Reading an Antibody Interface One Mutation at a Time

The target is an immunoglobulin V-set domain-containing protein from the carp Cyprinus carpio carpio, possibly one domain of it: MEGESVTLNTDVTEIHKHDDILWKYGAEKSLIAKINQETGNSSTYDVPDGRFRDRLKLDDQTGSLTITNITTQHAGLYEVKIAAAKLSSKTFILSVFQRGQCLE
The starting antibody Fv, a VH and a VL domain, each numbered sequentially from its own first residue: VH: EVQLQQSGAELVRPGALVKLSCKASGFSITDYEMHWVKQRPEQGLEWIGRIYARDGSIIYDPKFQGKASITADTSSNTAYLQLSSLTSEDTAVYYCARPLRLTVVGALGYWGQGTSVTVSS VL: DIQMTQSPASLSVSVGETVTITCRASENINDYLAWYQQKQGKSPQLLVYAADFLVDGVPSRFSGSGSGTQYSLKINSLQSEDFGNYYCQHAYLGELMTFGGGTKLEIK

The predicted pose of the binder on its target:
Amino acid sequence: MEGESVTLNTDVTEIHKHDDILWKYGAEKSLIAKINQETGNSSTYDVPDGRFRDRLKLDDQTGSLTITNITTQHAGLYEVKIAAAKLSSKTFILSVFQRGQCLE
Amino acid sequence: EVQLQQSGAELVRPGALVKLSCKASGFSITDYEMHWVKQRPEQGLEWIGRIYARDGSIIYDPKFQGKASITADTSSNTAYLQLSSLTSEDTAVYYCARPLRLTVVGALGYWGQGTSVTVSS
Amino acid sequence: DIQMTQSPASLSVSVGETVTITCRASENINDYLAWYQQKQGKSPQLLVYAADFLVDGVPSRFSGSGSGTQYSLKINSLQSEDFGNYYCQHAYLGELMTFGGGTKLEIK
């Protein structure tokens, strides 16, 4: 729903030292978030049109991504890639519906 | 701080044997695989093999089987590469390297400065 | 044994251009692919691991992509310090970690 927050869960209980997490968005696979546990760095990134500015939160324990105040511009394909004991990935398709604005 | 300090340059005769060293600091070689890479003058990188000192396992590229012998001394935190029956084909720089991560992702994040071996008749 | 075929072998380009270097594996390597830069007289430096993870401190103009048997390293807005040699590698611990043949990136 537009205006709400959504959390994309990695299903990881705890990120360990040497684990890395990468979040990508869209068909162009733009980098929007990453965690490097060895250095302690976590970062979120915007795309050129600014749609993610101040809207991304990264959970340091699980690597799950929260998108706040979502709009239809945030719809699309999200992918998390986890480099832990093995490489794994998970894909999310986010659908965003406008609130029931009806001109009847 | 992770560092790999390699032994000095070697000038050796054909048929001889050389043993190169790679002293690690900032980590224990029992925790990470230690890898060796060859680079001939003006040529690309060739993976030689690796040792995992924790379990003693060693893997060689088939091209180096019988040529290279990789060992480790955990008490001195040092890995070794021994090259036997040297020929002009063994003239190269030899690098030791360590993986970036403690996972199956084998990308080599830390490299020694290289040791030049020149085989000259 | 996994063979890594890297192309092109050399490339002559100008500062500011965008370049793409490719690496083909003889079988599916499941994103266990690394990219290295080596400048003349220096040790190799890791740029990318696991196909598309960028090492901290590497400029964002570098990016890795690909899956399965086909992988690429892209350099946007090439800088003068980017010239040198580039290598891909099948980088999976416990297996043969074969390098590609290399790509020499030169100033046009």
The structures and the binding outcomes below are all computed, not measured, and any of them could be wrong.

1. The first step combined four mutations: VH p.Val104Ala in CDR-H3, and VL p.Ala50Val, p.Asp52Asn and p.Leu54Lys in CDR-L2. VH Val104 had only grazed target Ala85 and Lys86, and VL Leu54 had only grazed target Lys34. VL Ala50 packed against target Leu87 and used its own backbone to hydrogen-bond target Lys81, while VL Asp52 formed salt bridges with target Lys24 and Lys81. The combination was predicted to bind worse than the starting design, which stayed the current lead. The new complex was not modelled with confidence, so its contacts cannot be read. One plausible contributor is charge: asparagine is neutral and cannot form the salt bridges that aspartate made. The other three mutations came along with it, however, and the blame cannot be divided.

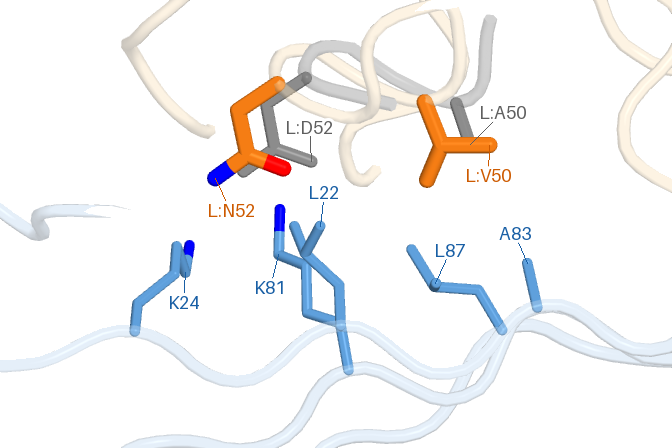
VL p.Asp52Asn and p.Ala50Val, with the old side chains in gray, the new ones in orange, and target Leu22, Lys24, Lys81, Ala83 and Leu87 in blue. Throughout, dashed lines are the polar contacts of just the one model drawn; only those that persist from model to model count as bonds in the text.

2. Next came a single mutation in CDR-L1, VL p.Asp31Leu. The aspartate lay against target Lys81 and formed a salt bridge with it. Computed binding went down, and the current lead was kept. Here too the model gave no reliable placement for the new residue. The likely reason is that leucine has no charge to pair with the lysine.

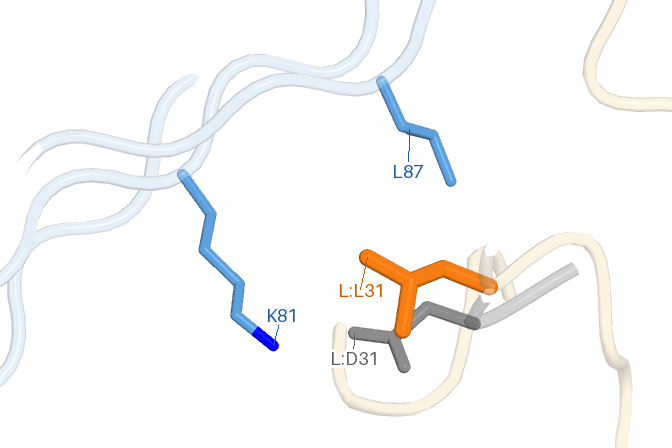
VL p.Asp31Leu, shown with target Lys81 and Leu87.

3. The third step turned to the tip region of CDR-H3 with VH p.Leu102Pro. The leucine packed against target His18. The mutant scored above the current lead and replaced it. Proline kept the same packing on His18, so the contact list alone does not explain the gain. Proline is a stiff residue, and it may have helped hold the loop in a shape that suits the target.

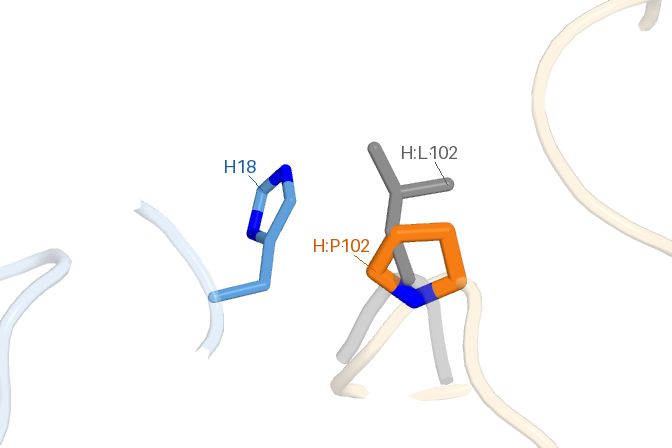
VH p.Leu102Pro, shown with target His18.

4. The same position was then changed again, this time by VH p.Pro102Lys, starting from the proline that packed on target His18. The modelled interaction got weaker, so proline stayed in the current lead. Lysine made no lasting contact with the target. Its long, flexible, charged side chain probably suited this spot less well than compact proline.

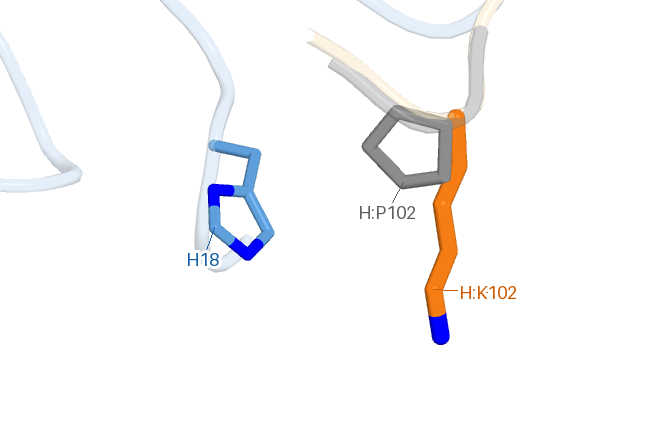
VH p.Pro102Lys, shown with target His18.

5. One residue along the loop, the mutation was VH p.Thr103Leu. The threonine packed against target Ala84 and Ala85, two small residues in a target loop. The mutant was expected to be a weaker binder, and the current lead did not change. Leucine only brushed the two alanines, although the neighbouring VH Val104 now packed on Ala85. Leucine is bulkier than threonine, and it may simply have fitted less well against this small surface.

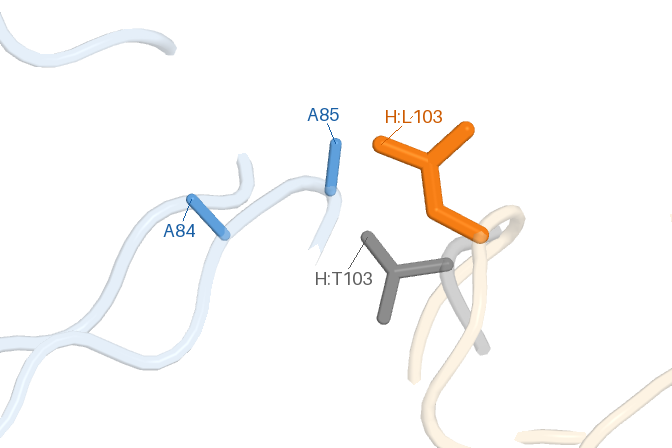
VH p.Thr103Leu, shown with target Ala84 and Ala85.

6. The next step made a very small change in CDR-L2, VL p.Ala51Gly, which removes a single methyl group. The alanine was at the edge of the interface and only lightly touched target Lys81. The mutant was predicted to bind better and became the current lead. Glycine touched Lys81 just as lightly as alanine had, so the contacts do not account for the improvement.

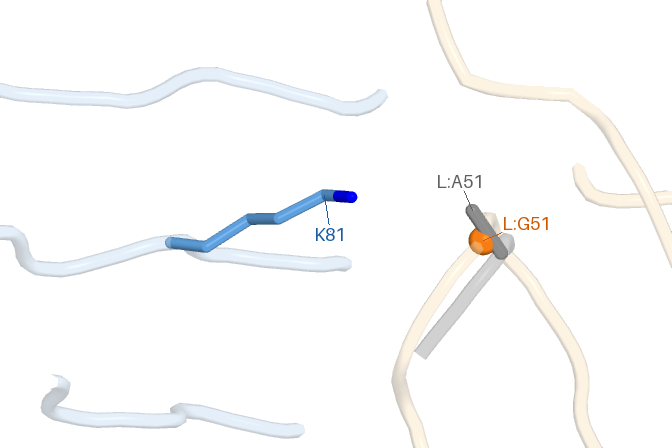
VL p.Ala51Gly, shown with target Lys81.

7. Four mutations were then made together: VH p.Glu33Asp in CDR-H1, VH p.Pro102Gln and p.Val104Asp in CDR-H3, and VL p.Val55Glu in CDR-L2. VH Glu33 and VL Val55 had no lasting contact with the target. VH Pro102 packed on target His18, and VH Val104 packed on target Lys86. The set scored far below the current lead and was dropped. This happened even though some contacts looked richer: Gln102 added a hydrogen bond to His18, and Asp104 gained a backbone-to-backbone hydrogen bond with target Ala85. Elsewhere, VL Asp56 lost its packing on target Asn36 and its hydrogen bond to target Asn41. Those losses may have contributed, but the step cannot show which mutation caused them.

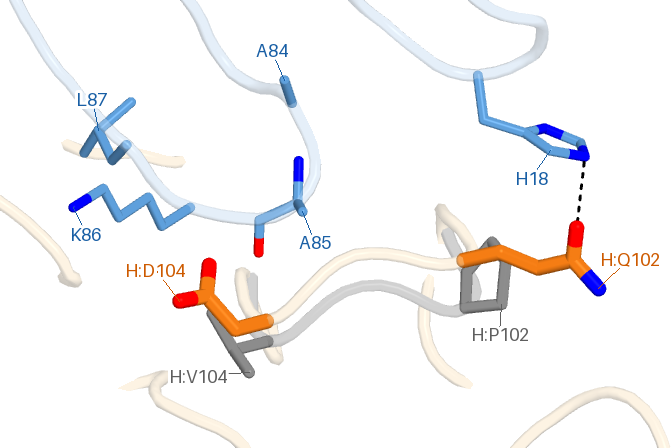
VH p.Val104Asp and p.Pro102Gln, shown with target His18, Ala84, Ala85, Lys86 and Leu87.

8. Another set of four followed: VH p.Asp55Ser in CDR-H2, VH p.Val104Thr in CDR-H3, VL p.Asn30Asp in CDR-L1 and VL p.Leu93Ala in CDR-L3. Only VH Val104, packed on target Lys86, had a substantial contact. VL Asn30 grazed target Leu87, and the other two did not touch the target steadily. Computed binding went up, and all four mutations passed into the current lead. Thr104 formed a backbone-to-backbone hydrogen bond with target Ala85, and its side chain made another to the backbone of that residue. The contacts at the other three positions were unchanged. Threonine's polar side chain is a reasonable candidate for the gain, but the four mutations were never separated.

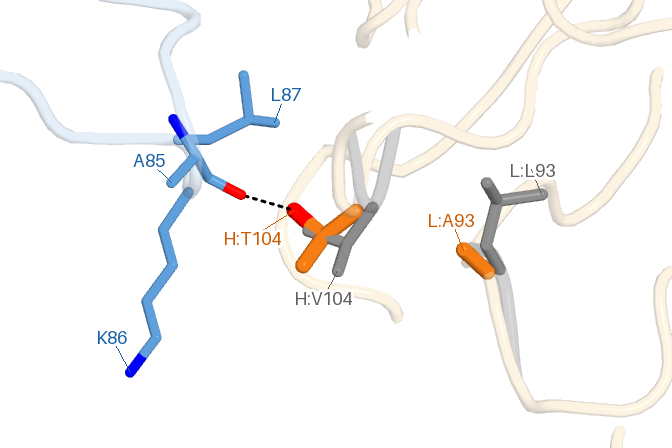
VH p.Val104Thr and VL p.Leu93Ala, shown with target Ala85, Lys86 and Leu87.

9. In CDR-L2, the next mutation was VL p.Asp56Ser. The aspartate formed a salt bridge with target Lys34, made hydrogen bonds to target Asn36, Thr39 and Asn41, and packed on Asn36. The mutant was expected to be a weaker binder, and aspartate stayed. Serine kept only the hydrogen bond to Asn36. It is shorter and uncharged, which probably explains the loss of the salt bridge to Lys34.

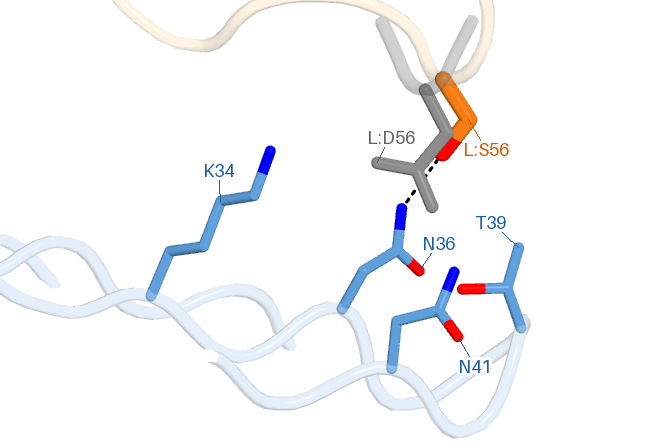
VL p.Asp56Ser, shown with target Lys34, Asn36, Thr39 and Asn41.

10. This step changed both chains: VH p.Pro102Ser and p.Thr104Tyr in CDR-H3, VL p.Tyr32Asp in CDR-L1 and VL p.Phe53Gln in CDR-L2. Pro102 packed on target His18, and Thr104 held the backbone of target Ala85. VL Tyr32 packed on target Leu87 and hydrogen-bonded to its backbone. VL Phe53 was buried among target Asp20, Ile21, Leu22, Lys81 and Ala83. The modelled interaction became much weaker, and the current lead was retained. No trustworthy contacts could be read from the new model. Replacing two aromatic residues with polar ones probably cost greasy contact, though the shares of the four mutations are unknown.

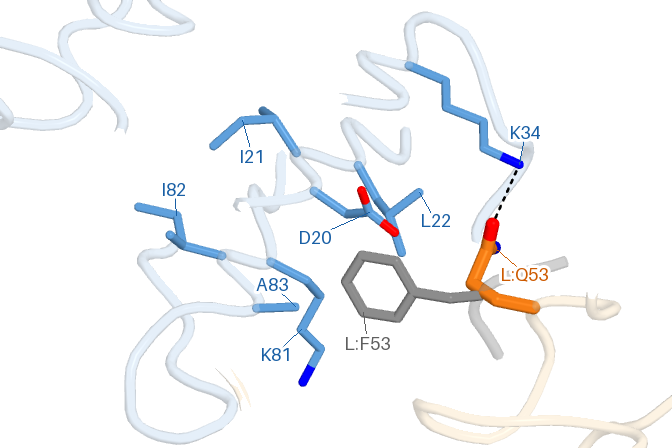
VL p.Phe53Gln, shown with target Asp20, Ile21, Leu22, Lys34, Lys81, Ile82 and Ala83.

11. A single mutation at one of those positions came next, VL p.Tyr32Gln. The tyrosine's contacts were the packing on target Leu87 and the hydrogen bond to its backbone. The mutant scored far below the current lead, which kept its tyrosine. Glutamine made no steady contact with the target. Losses also appeared at a distance: VH Thr103 no longer packed on target Ala85, VH Thr104 lost its backbone-to-backbone bond with Ala85, and VL Asp56 lost its bond to target Asn41. The simplest reading is that glutamine lacks the broad aromatic ring that covered Leu87.

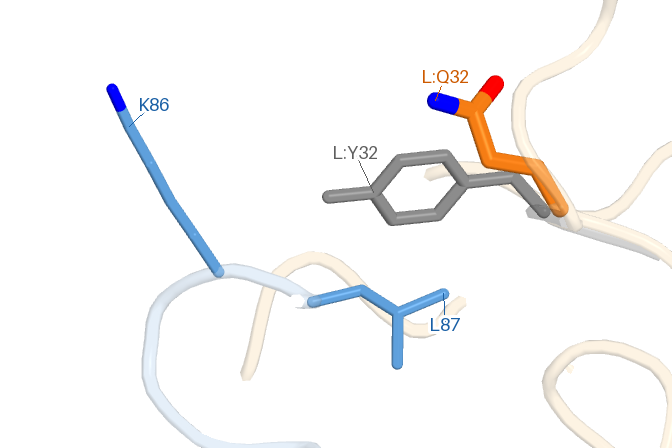
VL p.Tyr32Gln, shown with target Lys86 and Leu87.

12. VH p.Pro102Gln, seen earlier only in company, was now tested alone. Proline packed on target His18, as before. The mutant was predicted to bind far worse, and proline was kept. Glutamine barely reached His18, and VL Asp56 again lost its packing on target Asn36 and its hydrogen bond to target Asn41. Like lysine, glutamine is more flexible than proline, which may make the loop harder to hold in place.

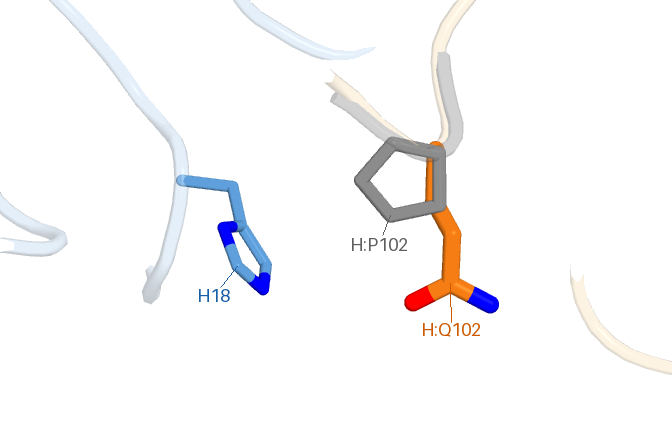
VH p.Pro102Gln, shown with target His18.

13. Four more mutations were combined: VH p.Leu100Val in CDR-H3, VL p.Asp30Tyr in CDR-L1, VL p.Tyr49Phe in the framework and VL p.Asp56Leu in CDR-L2. VH Leu100 and VL Asp30 only grazed target Glu38 and Leu87, respectively. VL Tyr49 packed on target Asp20 and hydrogen-bonded to it, and VL Asp56 held Lys34 and its polar neighbours. Computed binding fell sharply, and the current lead stood. Phe49 still packed on Asp20 but lost the hydrogen bond, while Leu56 packed on target Glu38 and Thr39 in place of its former polar contacts. VH Arg101 also lost its hydrogen bond to target Asn36. Leucine cannot pair with Lys34, a likely part of the cost, though not one this set can isolate.

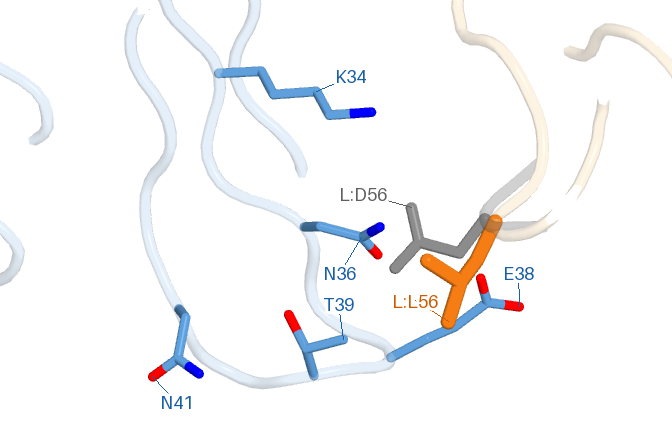
VL p.Asp56Leu, shown with target Lys34, Asn36, Glu38, Thr39 and Asn41.

14. In CDR-L3, the mutation was VL p.Tyr92Lys. The tyrosine had no steady contact with the target. The mutant scored above the current lead and took its place. Lysine did not touch the target steadily either, so the contacts leave this gain unexplained.

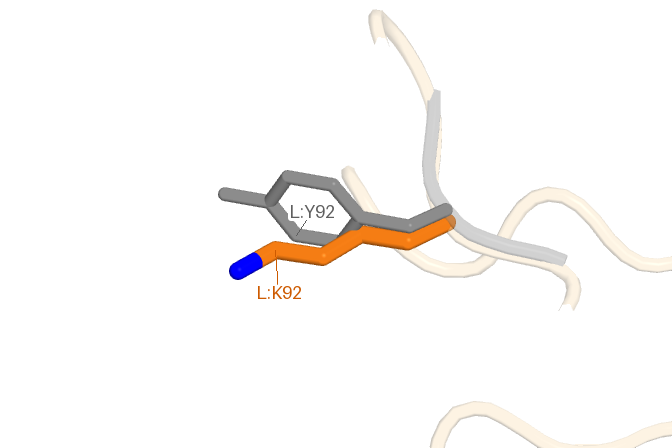
VL p.Tyr92Lys, with no target residue close enough to be drawn.

15. The next set was VH p.Thr103Ser in CDR-H3 with VL p.Tyr32Asp, p.Tyr49Lys and p.Asp52Ala. Thr103 packed on target Ala84 and Ala85, Tyr32 on Leu87, and Tyr49 on Asp20, which it also hydrogen-bonded. Asp52 packed on target Leu22 and bridged to Lys24 and Lys81. The set was expected to be a far weaker binder, and none of it was carried forward. The new contacts could not be modelled reliably. Alanine cannot replace aspartate's charge, which may be one cause among several.

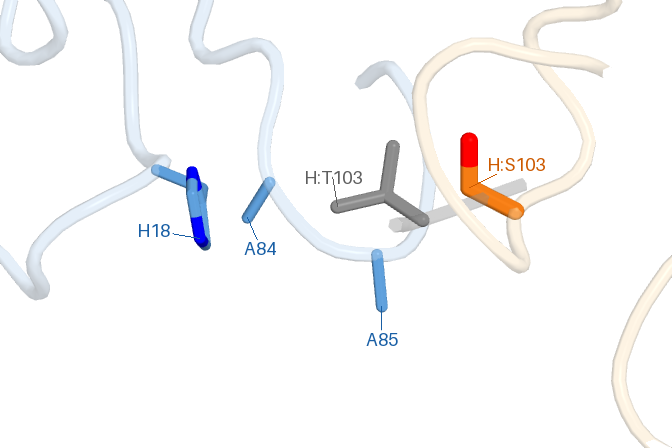
VH p.Thr103Ser, shown with target His18, Ala84 and Ala85.

16. Four mutations followed: VH p.Arg101Leu in CDR-H3, and VL p.Asp30Ala, p.Ala50Val and p.Phe53Leu. Arg101 formed salt bridges with target Asp20 and Glu38, hydrogen-bonded to Asn36 and to the backbone of His18, and packed on His18. Asp30 grazed Leu87, Ala50 held Lys81 through its backbone and packed on Leu87, and Phe53 filled its greasy site. The modelled interaction was much weaker, and the current lead was unchanged. Again, no dependable contacts emerged. Losing arginine's positive charge opposite two acidic residues is a likely contributor, but it was not tested alone.

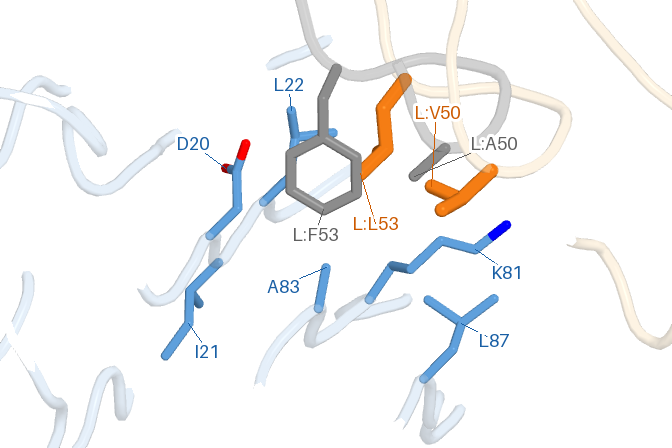
VL p.Phe53Leu and p.Ala50Val, shown with target Asp20, Ile21, Leu22, Lys81, Ala83 and Leu87.

17. Then came VH p.Thr104Pro. Threonine packed on target Lys86 and bonded to the backbone of target Ala85 through both its backbone and its side chain. The mutant was predicted to bind worse, so threonine remained. Proline packed on Ala85 but made neither hydrogen bond. Arg101 also lost its bond to the backbone of His18, and Thr103 its packing on Ala85. Proline's side chain has no polar group, which fits the loss of the side-chain bond.

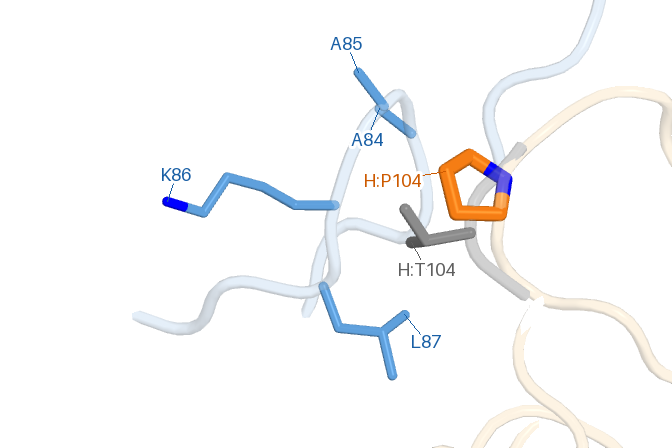
VH p.Thr104Pro, shown with target Ala84, Ala85, Lys86 and Leu87.

18. The last step was VL p.Asp52Gly. Aspartate packed on target Leu22 and formed salt bridges with Lys24 and Lys81. Computed binding dropped a long way, and aspartate was kept. Glycine barely met Leu22. VL Asp31 lost its packing on Lys81, Ala50 its backbone bond to Lys81, and Asp56 its packing on Asn36, while VH Thr104 gained packing on Ala85. The absence of a charged side chain facing two lysines is the likely main reason.

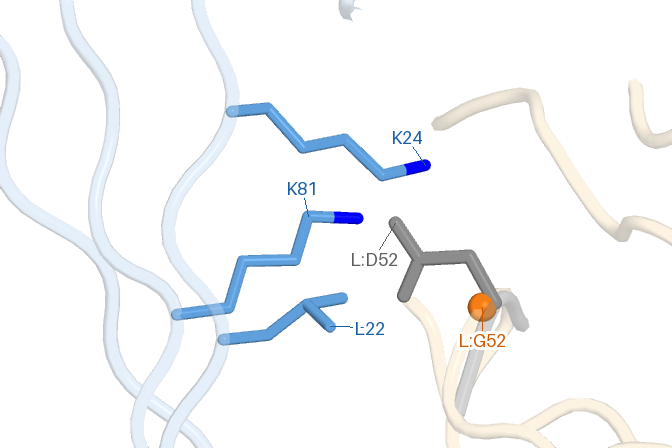
VL p.Asp52Gly, shown with target Leu22, Lys24 and Lys81.

The overall best was the lead set at step 14, predicted to bind far better than the starting design: VH: EVQLQQSGAELVRPGALVKLSCKASGFSITDYEMHWVKQRPEQGLEWIGRIYARSGSIIYDPKFQGKASITADTSSNTAYLQLSSLTSEDTAVYYCARPLRPTTVGALGYWGQGTSVTVSS VL: DIQMTQSPASLSVSVGETVTITCRASENIDDYLAWYQQKQGKSPQLLVYAGDFLVDGVPSRFSGSGSGTQYSLKINSLQSEDFGNYYCQHAKAGELMTFGGGTKLEIK

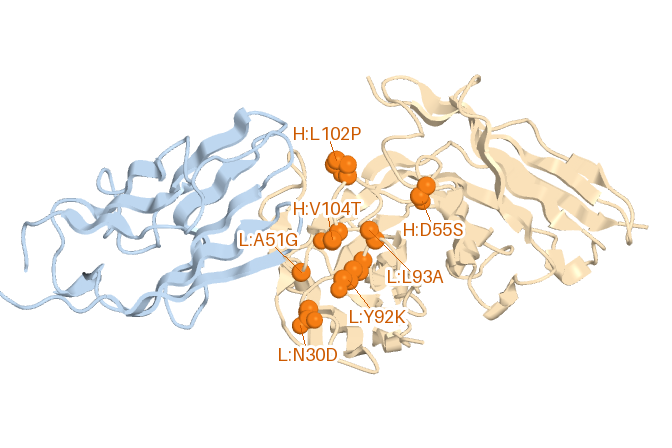
The whole final complex, with the target in pale blue, the binder in pale orange, and the side chains that differ from the start as orange spheres.

What this target wants from a binder

The predictions favor acidic side chains on VL facing the target's lysines. Asp31 meets Lys81, Asp52 meets Lys24 and Lys81, and Asp56 meets Lys34. Single mutations to an uncharged residue were predicted to weaken binding at all three positions, most severely at Asp52.

They also favor an aromatic residue at VL 32, over Leu87, where glutamine alone was costly. Phe53, in its greasy pocket, and Tyr49, beside Asp20, look worth keeping, but they were changed only within sets. The same doubt applies to VH Arg101, whose positive charge suits Asp20 and Glu38.

In CDR-H3, proline at 102 was predicted to be better than leucine, lysine or glutamine. At 103, beside the small alanines, threonine was favored over bulkier leucine. At 104, threonine was favored over proline, though its advantage over valine was seen only in a set.

The things to avoid are removing the acids that face lysines, replacing Tyr32 with a polar chain, and putting a long, flexible residue at VH 102. The predicted gains from VL Gly51 and Lys92 carry a caution of their own: the contacts explain neither, so they are better treated as observations than as rules.